# Edits to a minibinder against an HNH endonuclease

The binder covered a surface formed by strands, helices and loops of an HNH endonuclease from an unclassified Caudoviricetes phage. Hydrophobic side chains made up the middle of this surface, with an acidic loop and several arginines around it.

Target sequence: MILLVDDEEVWAEVAGFPDYAVSTHGRVRNVRTHAVLRPRNNSYGYTRVGLRKDGKTHDLYVHHLVAKAFITGYYPGVQIRHANDNSDNSANNLRFRRGVRMGRLRSQPQRARARKVRIIETGEVFLTVENCAKYIGGDVSSIYRVLRGERVSHKGLSFEYYYEEYDGRD

Starting minibinder, 81 residues: MEIPLEKYGVRLSIKDGKPGLVKEPDVKLSEEAEDDFQLLKKEFAAALEAKPNATEEEFEEILKIQGFKAKHIFKLGEEEQ

All structures and outcomes were computed, so they describe the predicted quality of an interface and were not tested by experiment.

In the starting model, binder helix 2 laid I65, F68 and K69 against target F70, while its K64 and E79 formed salt bridges with target E8 and R95, respectively. Helix 1 set L39 against target T72 and brought E32 and D36 to target R98 and R101. Each variant was made by editing the best design so far and was compared with it.

## E to Q at position 61

Changing E to Q at position 61 was computed to be neutral, and the edit was not kept. The glutamate, in helix 2, had no stable target contact, whereas the glutamine formed a hydrogen bond to the backbone of target W11. The binder shifted, with its K71 gaining a salt bridge to target D6 and its K75 leaving target L4. These gains and losses may have canceled out.

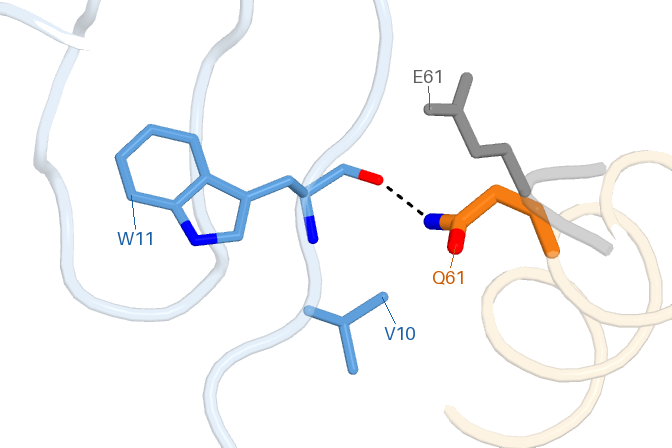
The E to Q edit at binder position 61, with the old side chain in gray, the new one in orange, and target V10 and W11 in blue. Here and below, any dashes link polar atoms that lie close in one sampled model; the text follows the consensus of the predictions, so the two can differ.

## E to A at position 43

The variant with E to A at position 43 underperformed in silico and was discarded. From helix 1, the glutamate had only grazed target T72 and G73, and alanine made no lasting contact. As the binder moved, its H72 lost a hydrogen bond to the backbone of target L94, and its K75 came away from target L4. A peripheral residue may therefore have helped to position the main interface.

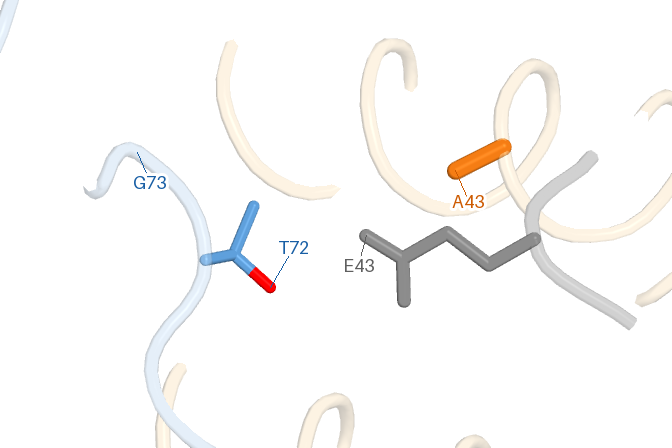
The E to A edit at binder position 43, with target T72 and G73.

## H to Y at position 72

With H to Y at position 72, the variant outperformed the starting design in silico and became the best design so far. The histidine in helix 2 had rested on target I71 and hydrogen-bonded to the backbone of target A91 and L94. Tyrosine retained the I71 and L94 contacts but not the A91 bond, and binder K75 lost its packing against target L4. The larger ring may have filled the site better, although the contacts alone did not account for the gain.

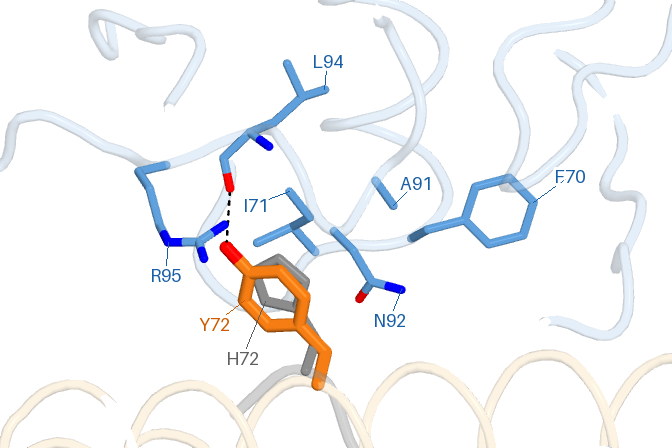
The H to Y edit at binder position 72, with target residues including I71, A91 and L94.

## E to Y at position 32 and F to L at position 68

Combining E to Y at position 32 with F to L at position 68 was computed to be strongly unfavorable, and neither edit was kept. In helix 1, a salt bridge to target R98 gave way to tyrosine packing against that arginine. In helix 2, phenylalanine had nestled among target T24, F70 and A91, whereas leucine lay against target V10.

The binder shifted, and its Y72 exchanged target I71 and the L94 hydrogen bond for packing against F70 and A91. Binder I65 left target A12, and binder K64 reached target V10. Loss of the charge, the ring at 68 or both could have been responsible.

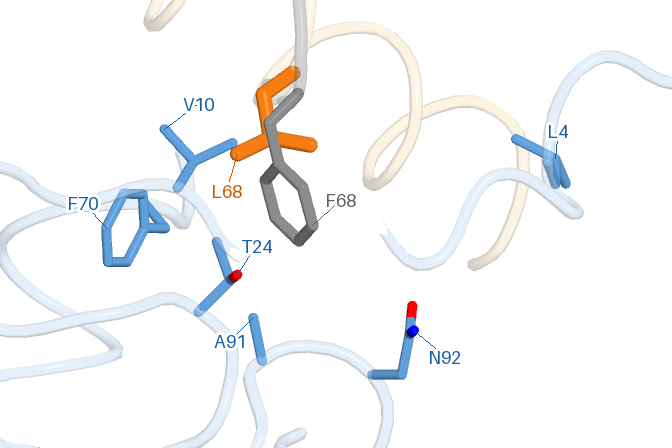
The F to L edit at binder position 68, with target residues including V10, T24, F70 and A91.

## E to Q at position 61, alongside Y72

Repeated on the design carrying Y72, E to Q at position 61 made no appreciable difference in silico and was dropped. Glutamine again reached the backbone of target W11, where glutamate had lacked a partner, and a shift brought binder E32 to pack against target R98. In neither background did the extra hydrogen bond bring a predicted benefit.

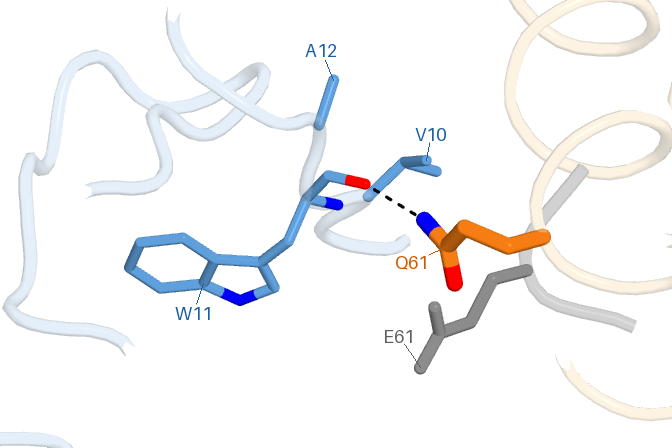
The E to Q edit at binder position 61, with target V10, W11 and A12.

## E to N at position 2 and L to I at position 40

The pair of E to N at position 2 and L to I at position 40 was computed to be neutral and was not carried forward. Binder position 2, in a loop, had no consistent target contact in either form. At position 40 in helix 1, both hydrophobic residues merely brushed target T72. In the shifted pose, binder D36 and K64 packed against target T72 and V10, respectively, perhaps offsetting the lost salt bridge between binder E32 and target R98.

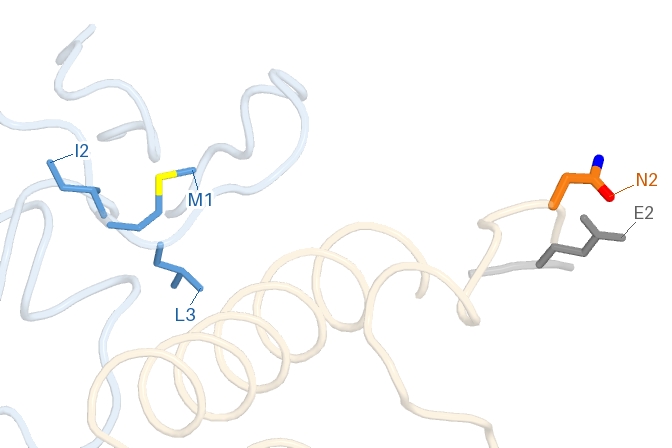
The E to N edit at binder position 2, with target M1, I2 and L3.

## D to Y at position 36

Editing D to Y at position 36 left performance in silico about level, so aspartate stayed. In the best design so far, this helix 1 residue paired with target R98, whereas tyrosine lay against target T72 and V100. The binder moved, its E43 settled against target T72, and its E32 lost the salt bridge to target R98. The added packing apparently compensated for the lost charge pairing.

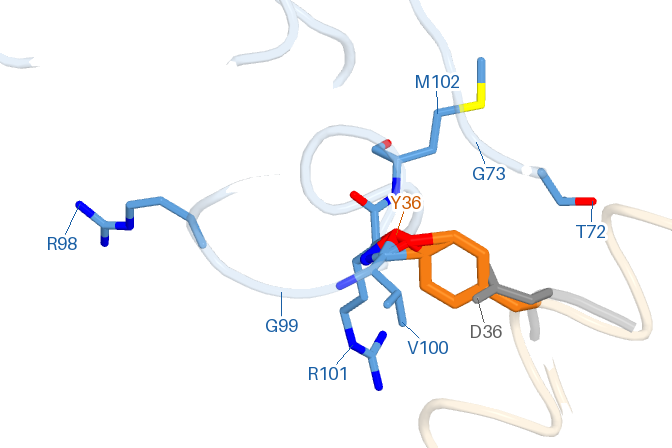
The D to Y edit at binder position 36, with target residues including T72, R98, V100 and R101.

## K to L at position 64

The K to L edit at position 64 roughly matched the best design so far in silico and was not adopted. Lysine in helix 2 had formed a salt bridge with target E8, while leucine made hydrophobic contact with target V10. After a shift, binder K7 paired with target E8, possibly standing in for the missing lysine. Binder E43 also gained packing against target T72 and a hydrogen bond to the backbone of target G73.

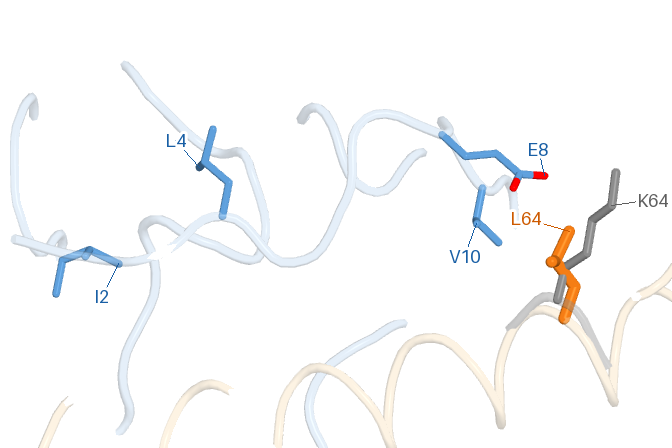
The K to L edit at binder position 64, with target I2, L4, E8 and V10.

## K to H at position 64

Changing K to H at position 64 was computed to be neither favorable nor unfavorable, and lysine was retained. Histidine also exchanged the salt bridge to target E8 for packing against target V10, this time without other contact changes. This suggested that contact with the valine could substitute for the charge pair.

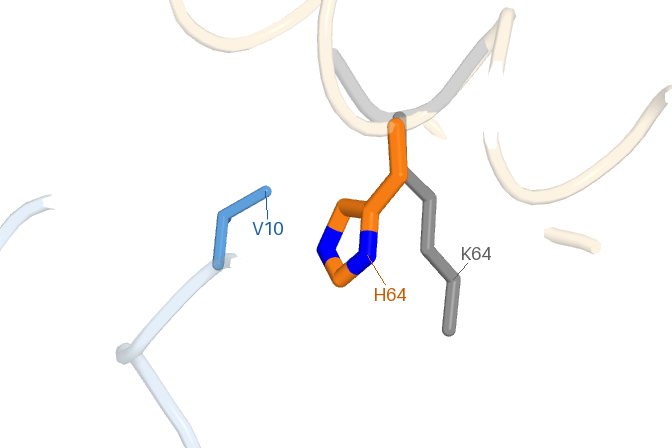
The K to H edit at binder position 64, with target V10 and the old binder overlaid on the new pose.

## K to W at position 69

The variant carrying K to W at position 69 underperformed severely in silico and was rejected. Lysine in helix 2 had lain against target F70, probably through the hydrocarbon part of its side chain. With tryptophan, the binder could not be placed reliably, so no new contacts could be assigned. The rigid indole may have been too bulky for a space that suited a slender, flexible chain.

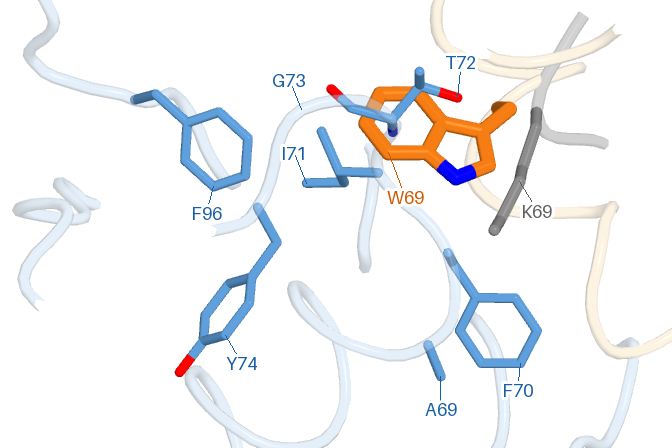
The K to W edit at binder position 69, overlaid on the earlier design's pose, with target residues including F70, I71 and T72.

## E to Q at position 43

The E to Q edit at position 43 was computed to be highly unfavorable and was not kept. Glutamate had lightly touched target T72 and G73, while glutamine skimmed only T72 and the pose shifted. These small contact changes did not explain so large a loss. Since alanine had also underperformed, the negative charge may have mattered, although no salt bridge was seen.

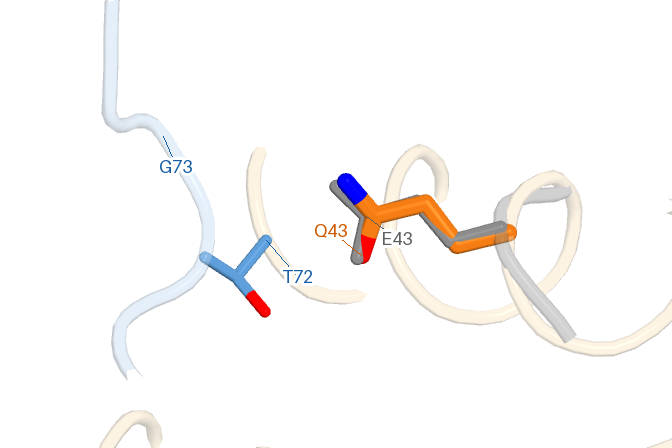
The E to Q edit at binder position 43, with target T72 and G73.

## K to F at position 64

With K to F at position 64, the design underperformed in silico, and lysine again stayed. Phenylalanine gave up the salt bridge to target E8 and leaned on target I2. Leucine and histidine had lost the same bridge without penalty, so the likelier cause was that the larger ring did not settle against target V10 as they had.

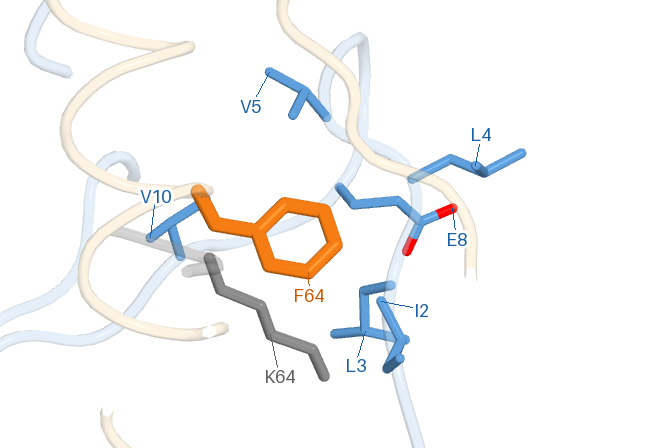
The K to F edit at binder position 64, with target residues including I2, E8 and V10.

## G to N at position 77

Changing G to N at position 77 was computed to be favorable, and the edit joined Y72 in the best design so far. Neither residue made a persistent target contact, so the interface offered no direct explanation. Glycine tends to destabilize helices, and replacing it may have steadied the end of helix 2, where binder L76 and E79 met target R95.

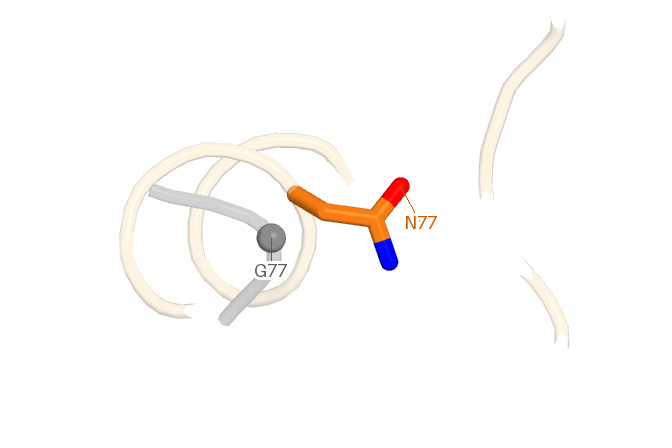
The G to N edit at binder position 77, with no target residue near enough to be drawn.

## L to T at position 39 and Q to H at position 66

Together, L to T at position 39 and Q to H at position 66 outperformed the best design so far in silico, and both were carried forward. The smaller, more polar threonine in helix 1 rested on target T72, as leucine had. Position 66 in helix 2 had no stable target contact before or after. The binder shifted, its K7 gained a salt bridge to target E8, and its D36 switched from target R101 to R98. This charge pairing may have helped, but neither edit could be credited alone.

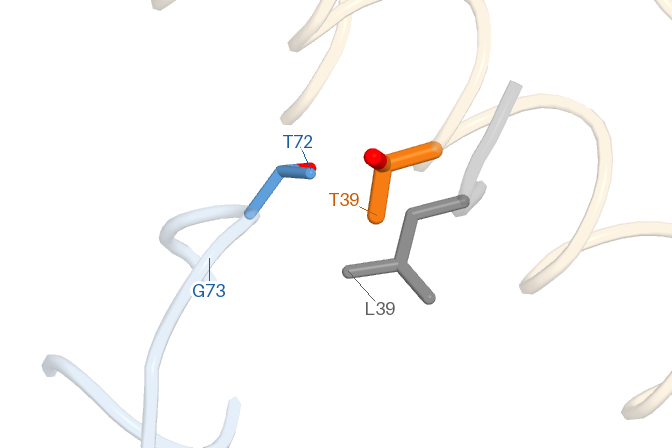
The L to T edit at binder position 39, with target T72 and G73.

## E to F at position 32

The E to F edit at position 32 underperformed by a wide margin in silico and was discarded. Glutamate had formed a salt bridge with target R98, whereas phenylalanine found no regular partner. The binder moved and also lost the bridges from its D36 to target R98 and from its K64 to target E8. Both variants with an aromatic residue here fared poorly, consistent with the acid helping to anchor helix 1.

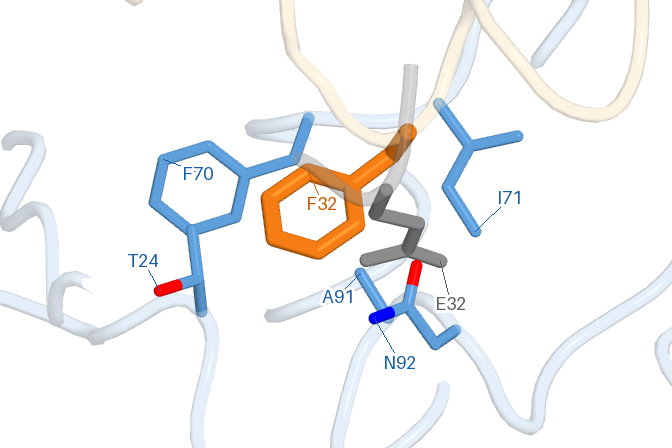
The E to F edit at binder position 32, with the old binder overlaid on the new pose and target residues including T24, F70 and A91.

## K to Q at position 75

Editing K to Q at position 75 was computed to be neutral, and the edit was not retained. Lysine, late in helix 2, had made only glancing contact with target N92, and glutamine was similarly loose against target L3 and N92. The charge at this edge appeared to matter little.

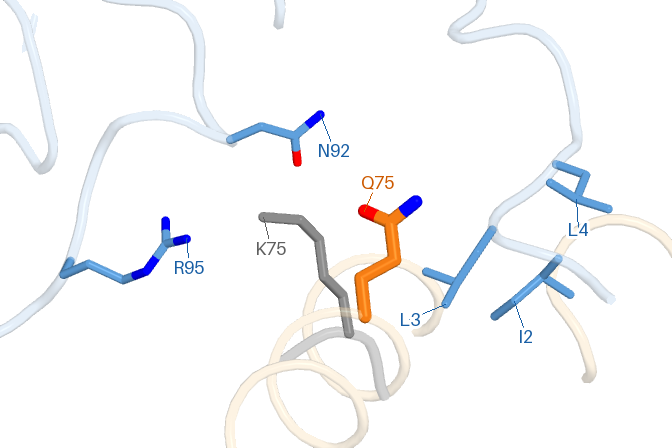
The K to Q edit at binder position 75, with target residues including L3 and N92.

## The final design and the target's preferences

The best design overall carried H to Y at position 72, G to N at position 77, L to T at position 39 and Q to H at position 66. It far outperformed the starting design in silico, and its interface was predicted with confidence.

Final sequence: MEIPLEKYGVRLSIKDGKPGLVKEPDVKLSEEAEDDFQTLKKEFAAALEAKPNATEEEFEEILKIHGFKAKYIFKLNEEEQ

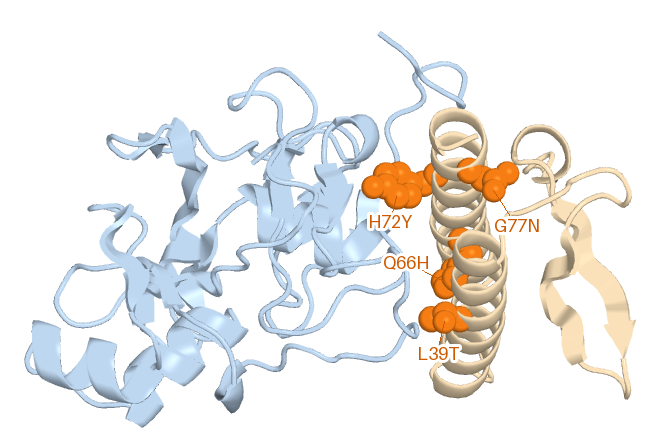
The final complex, with the target in pale blue, the binder in pale orange and the side chains that differ from the start as orange spheres.

The predictions favored a helix presenting hydrophobic and aromatic side chains to the patch around target F70. Binder I65 covered target A12 and F70, binder F68 sat among target T24, F70 and A91, and the slender binder K69 lay against target F70. Tyrosine was preferred to histidine at position 72, where it met target I71 and hydrogen-bonded to the backbone of target L94. Binder Y8, T39, K71 and L76 extended the packing to target V5, T72, L4 and R95, respectively.

Around this core, the predictions favored complementary charges: acids at binder positions 32 and 36 for target R98, an acid at 79 for target R95, and lysines at 7 and 64 for the target loop bearing D6 and E8. Tyrosine was tolerated at binder position 36, as were leucine and histidine at 64. Despite little or no target contact, glutamate was preferred at 43, and asparagine over glycine at 77.

The predictions disfavored tryptophan at binder position 69, phenylalanine at 32 or 64, alanine or glutamine at 43, and tyrosine at 32 combined with leucine at 68.